A phenylalanine on a helix, with a glutamate and a lysine nearby, marks this site on BTB/POZ and MATH domain-containing protein 2 from Rhynchospora pubera. The binder is a helical miniprotein of 76 residues. No experiment stands behind the structures or outcomes here; all are predictions.

Target sequence: MTSSSVTASAVDRNHIVVKGEKFRAHRCVLAAKSTVFNAELLGCMREKWTETITVDDIEAPVFKSMLYFIYSDTLPDFEQSSNNDGENKDLIFMAQHLLVAADRYDLERLKLMCEDLLYKNLDVCTVASTFVLAEQYSCKQLKAQCVRFTSSHEVLKMVAETDAFHIIMKNSPSMLKDI

Starting binder, the first parent sequence: DDLLEYLKIIIKIAKAFSELDPELKKKLSKKISKLKKLIKIFESGKATEEDYEKLEDVVEDIVEIILDYMVKKAKQ

The predicted pose of the binder on its target:
Amino acid sequence: MTSSSVTASAVDRNHIVVKGEKFRAHRCVLAAKSTVFNAELLGCMREKWTETITVDDIEAPVFKSMLYFIYSDTLPDFEQSSNNDGENKDLIFMAQHLLVAADRYDLERLKLMCEDLLYKNLDVCTVASTFVLAEQYSCKQLKAQCVRFTSSHEVLKMVAETDAFHIIMKNSPSMLKDI
Amino acid sequence: DDLLEYLKIIIKIAKAFSELDPELKKKLSKKISKLKKLIKIFESGKATEEDYEKLEDVVEDIVEIILDYMVKKAKQ
Repeated sequence: MTSSSVTASAVDRNHIVVKGEKFRAHRCVLAAKSTVFNAELLGCMREKWTETITVDDIEAPVFKSMLYFIYSDTLPDFEQSSNNDGENKDLIFMAQHLLVAADRYDLERLKLMCEDLLYKNLDVCTVASTFVLAEQYSCKQLKAQCVRFTSSHEVLKMVAETDAFHIIMKNSPSMLKDI
Repeated sequence: DDLLEYLKIIIKIAKAFSELDPELKKKLSKKISKLKKLIKIFESGKATEEDYEKLEDVVEDIVEIILDYMVKKAKQ
């Protein structure tokens, strides 16, 4: 009986506040899919888990996609504004952020789905940031693919023309001045 | 020829990055030297299959060094 409030709270829907936006989810579903949510929802004092859970370490759109996965085991469609194959930046940025969130909340299958999505959608403008994530989150196959993608003749020509490369070249003289 | 143009592009990129950081310059200088030697072999028309394998390895090493540098900067 003394733990009945924890058990009752575990089956009740909770308000989850993510960067000021409200979501509703079942505590037991979150805890069943994520060992991190399991530890956070069951490892705290009862007063802390009354009705509202705050998530401040990811953005609300990313949390929405993560929540969608938790309930459906699938990814939502990210291609809402792309009219161009070469400009799937929204897809790439969402997959990058979702990969980070999946790692943080121990959603291994979601992390692998994000790795695969990034693997299939490498782009000159984003390959460096994808490589950073692959290194940081131990995505060996994605890391190797970033190197292979960047090593091709056409991609190297495009890298030399990108805003990222021009920014590096622009900042080099000022960095050399400071040194 | 397409191969020589490719090699000149990767050297240009590697040199640009080597000017950003002394540690990066140290890592890339050895690889740039290897590329310059391979360019001479390829210009001579005497490149072997082993030389093509060395080329692929050196180019990927350079690309990985550059990408690793970007990881390092993102963490700082």

## Design 1: A16K and L67K

Binder Ala16, in helix 1, touches target Met169, and Leu67, in helix 3, rests on target Phe131 and Val147. What if both become lysine?

Predicted affinity decreases sharply, and no reliable pose emerges. Burying a charge at position 67 may be costly, but the two effects cannot be separated.

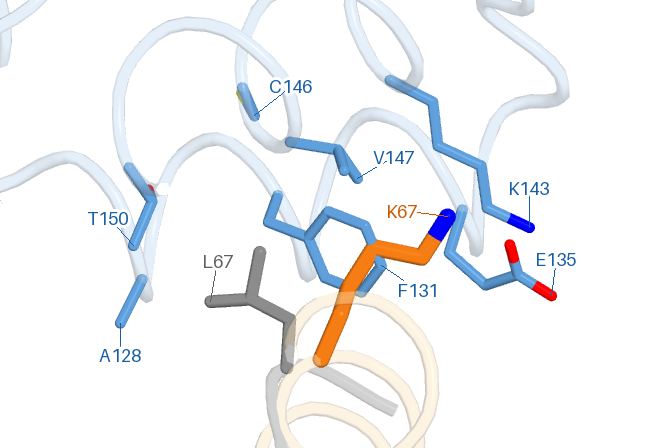
L67K overlaid on the parent pose, with the old side chain gray, the new one orange, and target residues including Phe131 and Val147 blue. Throughout, dashed lines are the polar contacts of just the one model drawn; the text goes by what most predictions agree on, which may be fewer bonds.

## Design 2: Y6L and D68L

Binder Tyr6 lies against target His153 and Leu156 and hydrogen-bonds to the Ser151 backbone, while binder Asp68 sits near the like-charged target Glu135. How do two leucines compare?

They score below the parent sequence, leaving the binder's placement uncertain. Losing tyrosine's ring and hydrogen bond may outweigh any relief of repulsion.

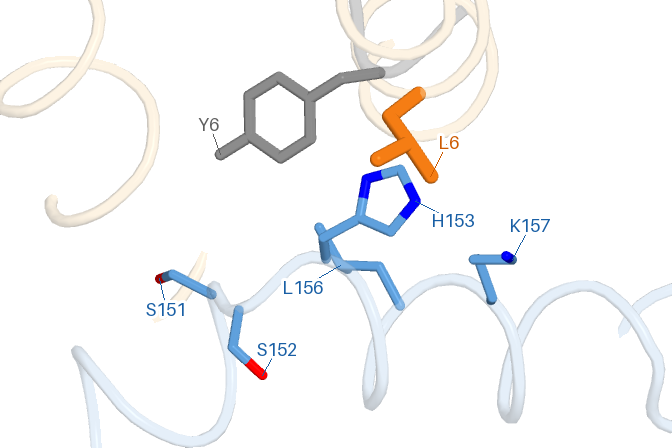
Y6L beside target Ser151, His153 and Leu156.

## Design 3: M70I

Met70, in binder helix 3, only grazes target Ala128 and Ile168. What does isoleucine do here?

The calculation favors it, and M70I enters the parent sequence. Ile70 settles against target Ile168 and Met169, probably because a compact, branched side chain fits this nonpolar surface more snugly.

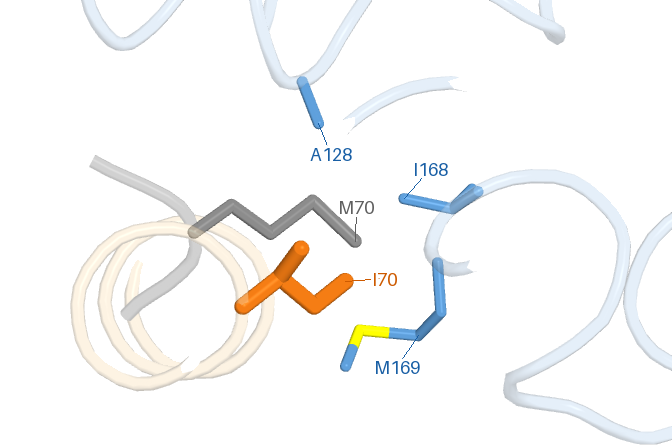
M70I with target Ala128, Ile168 and Met169.

## Design 4: I9D

Binder Ile9 leans on target Leu156 and Lys157. How does aspartate fare beside that lysine?

It is inferior by the score. Asp9 hydrogen-bonds to target His153, but the binder shifts, and its Tyr6, Ile13 and Ile70 lose contact with target Leu156, Val159 and Met169, respectively. Nonpolar packing here seems to steady the pose.

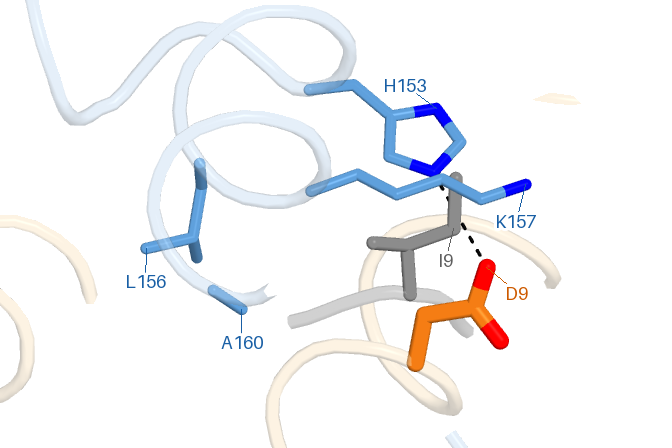
I9D near target His153, Leu156 and Lys157.

## Design 5: F17E

Phe17, in binder helix 1, contacts target Ala164 and Phe165. What follows when glutamate replaces it?

Predicted affinity increases, and the mutation is kept. Glu17 still touches target Phe165, which binder Ile66 now reaches too. Removing the ring may let helix 3 approach.

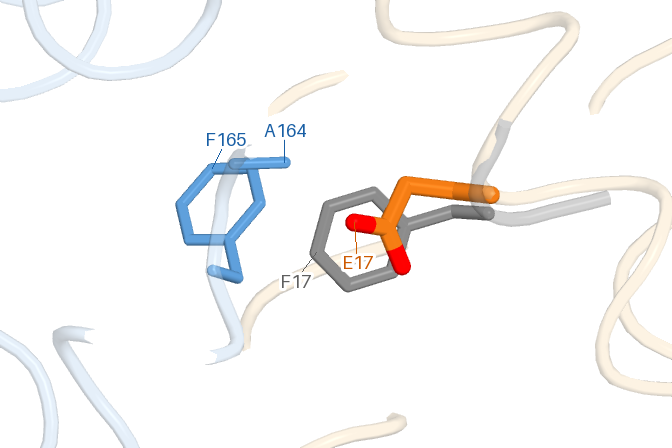
F17E beside target Ala164 and Phe165.

## Design 6: Y6R and I70N

Binder Tyr6 meets target Ser151, His153 and Leu156, while binder Ile70 now lies on target Phe165 and Met169. What do arginine and asparagine bring?

The pair is strongly disfavored by the calculation and yields no dependable pose. Both mutations put very polar groups against nonpolar surface, so either could be responsible.

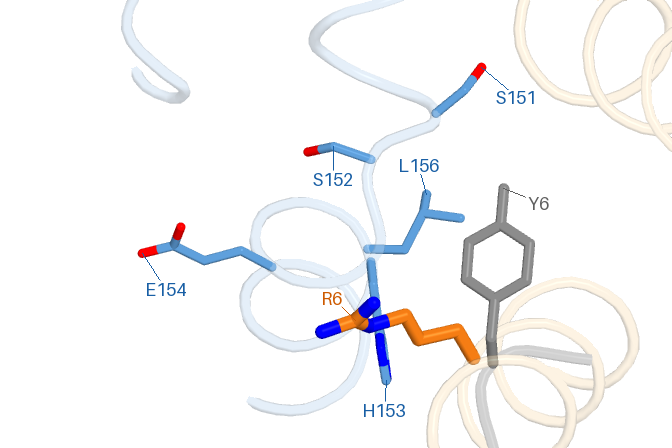
Y6R overlaid on the parent pose, near target Ser151, His153 and Leu156.

## Design 7: I10A

Ile10, in binder helix 1, presses on target Leu156. What happens when it shrinks to alanine?

This design scores above the parent sequence and replaces it. Ala10 hardly reaches Leu156, but binder Leu67 gains contact with target Ala128. Less bulk may allow the helices to seat better.

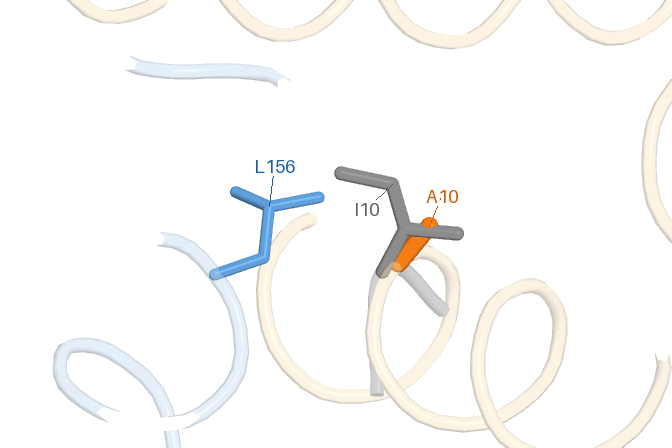
I10A next to target Leu156.

## Design 8: E64F

Binder Glu64 touches target Phe131 and Val147 and forms a salt bridge with Lys143. How does an aromatic ring fare here?

It scores far below the parent sequence, without a trustworthy pose. The salt bridge is no longer possible, but the larger problem may be fitting a broad, rigid ring beside Phe131.

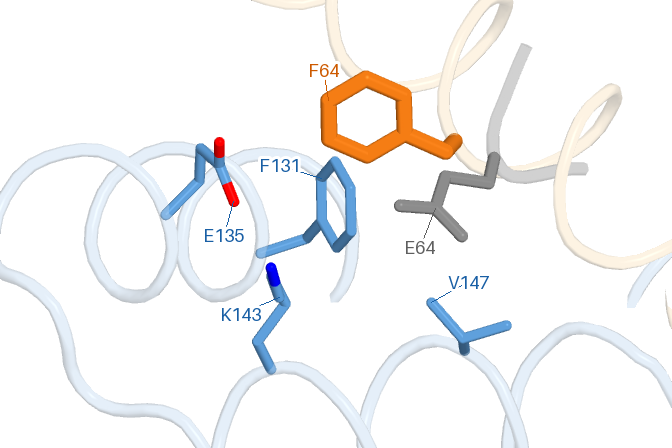
E64F among target Phe131, Lys143 and Val147.

## Design 9: K73R

Lys73, late in binder helix 3, brushes target Met169. Does arginine make a difference?

Predicted affinity is essentially unchanged, so lysine stays. Arg73 finds no lasting partner, consistent with a peripheral position.

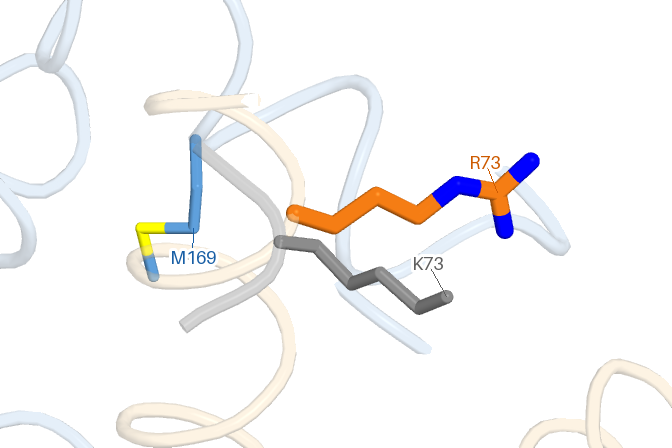
K73R near target Met169.

## Design 10: L67I

Binder Leu67 sits against target Ala128 and Phe131. What does its isomer do?

Isoleucine is far inferior by the score, and the binder cannot be placed reliably. Since both residues are hydrophobic, shape is the likely cause: isoleucine branches nearer the backbone and may not fill the same space.

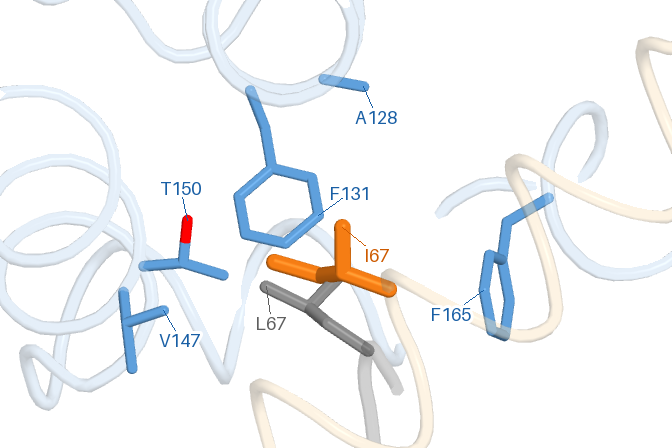
L67I with target Ala128, Phe131 and Phe165.

## Design 11: A16K and E64L

Binder Ala16 now has no consistent target contact, while Glu64 retains its packing on target Phe131 and Val147 and its bridge to Lys143. What if they become lysine and leucine?

The pair is superior by the score, and both join the parent sequence. Lys16 forms a salt bridge with target Asp163 and touches His166; Leu64 keeps the packing without the bridge.

Binder Glu17 gains contact with target His166 and Met169, including a hydrogen bond to the His166 backbone. Meanwhile, binder Asp68 leaves target Phe131, and binder Ile70 leaves target Phe165. The new charge pair and leucine's nonpolar fit may both help, but neither is tested alone.

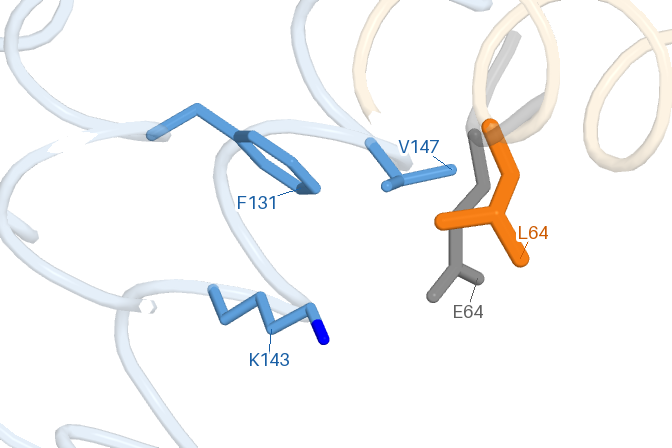
E64L beside target Phe131, Lys143 and Val147.

## Design 12: D1S

Asp1, at the binder's N-terminus, makes no persistent target contact. What does serine change?

The design scores about level with the parent sequence, which stands. Ser1 likewise finds no regular partner.

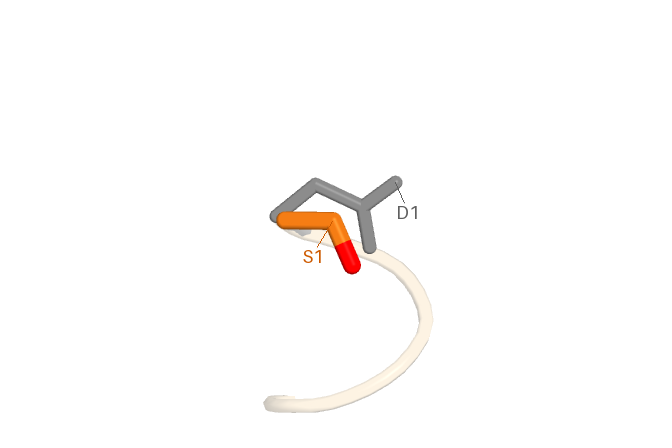
D1S, with no target residue close enough to draw.

## Design 13: A10Y

Binder Ala10 just skims target Leu156. What comes of extending it to tyrosine?

Predicted affinity decreases steeply, and the pose becomes unreliable. Together with I10A, this suggests there is little room here.

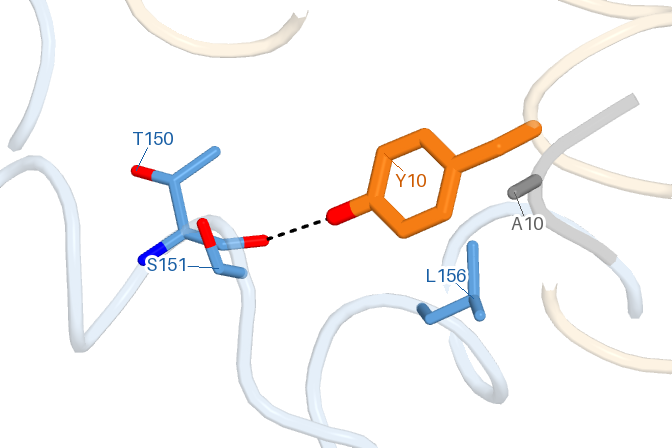
A10Y near target Thr150, Ser151 and Leu156.

## Design 14: K73R

Binder Lys73 now rests on target Pro173. Does arginine behave differently in this setting?

The calculation has no clear preference, and lysine remains. Arg73 also touches Pro173, so the two long, positive side chains appear interchangeable.

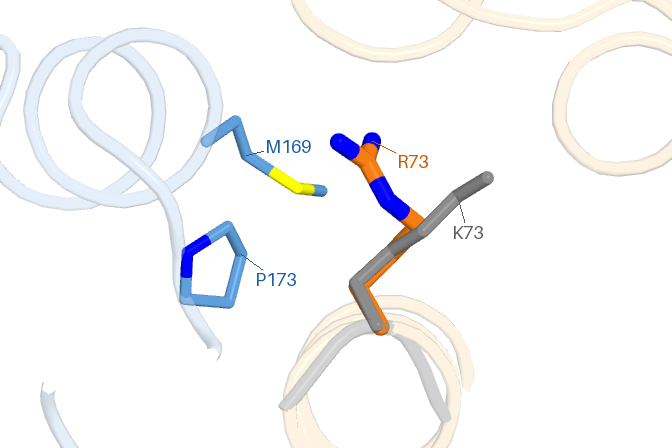
K73R with target Met169 and Pro173.

## Design 15: L20F

Leu20, in binder helix 1, contacts target His166, Met169 and Lys170. How does phenylalanine compare?

Predicted affinity holds roughly steady, and the mutation is not kept. Phe20 meets the same residues, apparently fitting without adding much.

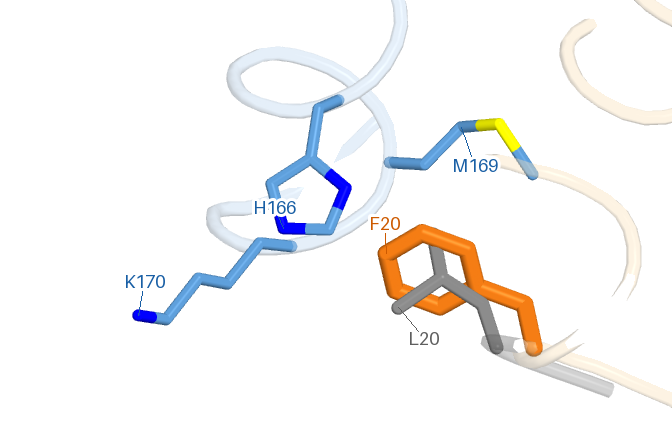
L20F against target His166, Met169 and Lys170.

## Design 16: A74D

Binder Ala74 lightly touches target Val132, Pro173, Leu176 and Lys177. What is the effect of aspartate?

The calculation strongly disfavors it and gives no convincing pose. Despite the nearby lysine, a carboxylate probably pays heavily for shedding water among mostly nonpolar neighbors.

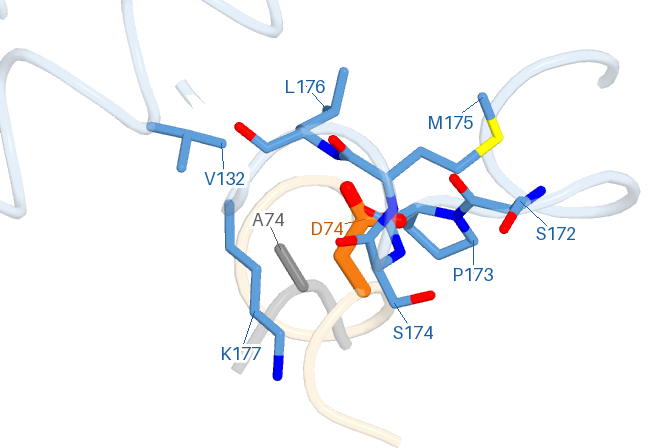
A74D overlaid on the parent pose, near target Val132, Pro173, Leu176 and Lys177.

## Design 17: D1S and A74M

Binder Asp1 lacks a steady partner, and Ala74 only grazes target Val132, Pro173, Leu176 and Lys177. What do serine and methionine do together?

The design scores much like the parent sequence, which is retained. Met74 lies against target Val132 and Leu176, suggesting that aspartate's difficulty is charge rather than size. The contacts do not explain why added packing brings no gain.

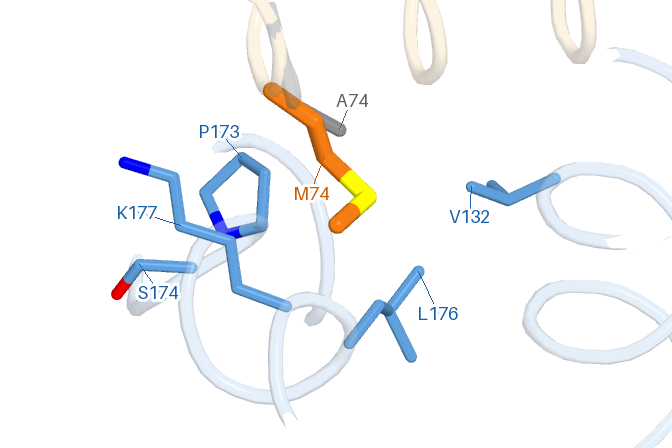
A74M beside target Val132, Pro173 and Leu176.

## What the target wants

Design 11 is the best overall, carrying I10A, A16K, F17E, E64L and M70I. It scores far above the start, and its interface is predicted with confidence.

Final binder: DDLLEYLKIAIKIAKKESELDPELKKKLSKKISKLKKLIKIFESGKATEEDYEKLEDVVEDIVLIILDYIVKKAKQ

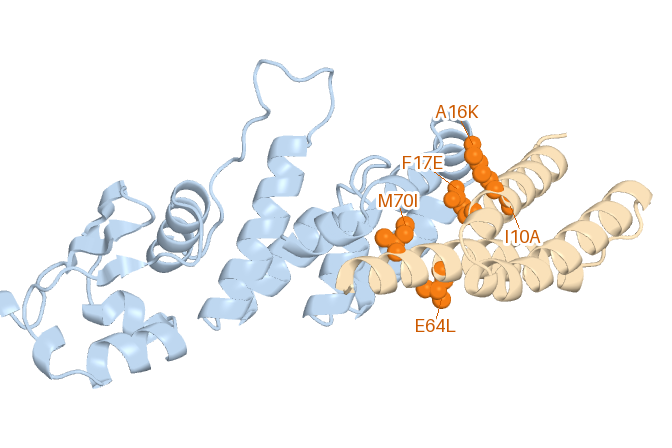
The final complex, with the target pale blue, the binder pale orange, and side chains that differ from the start as orange spheres.

On binder helix 1, the predictions favor Tyr6 bonded to the target's Ser151 backbone, nonpolar Ile9 and Ile13 around target Leu156, and a small residue at position 10. Farther along, they favor Glu17 near target Phe165 and His166. Lys16, facing target Asp163, is favored in combination with Leu64.

On helix 3, they favor aliphatic side chains of particular shapes: Leu64 and Leu67 against target Phe131, and Ile70 against target Ile168 and Met169. Binder positions 1, 20 and 73 tolerate the replacements tried, and position 74 accepts alanine or methionine.

The predictions argue against aromatic bulk at binder positions 10 and 64, isoleucine at 67, and aspartate at 9 or 74. They also discourage replacing Tyr6 or making 67 or 70 polar, though that evidence comes only from paired mutations.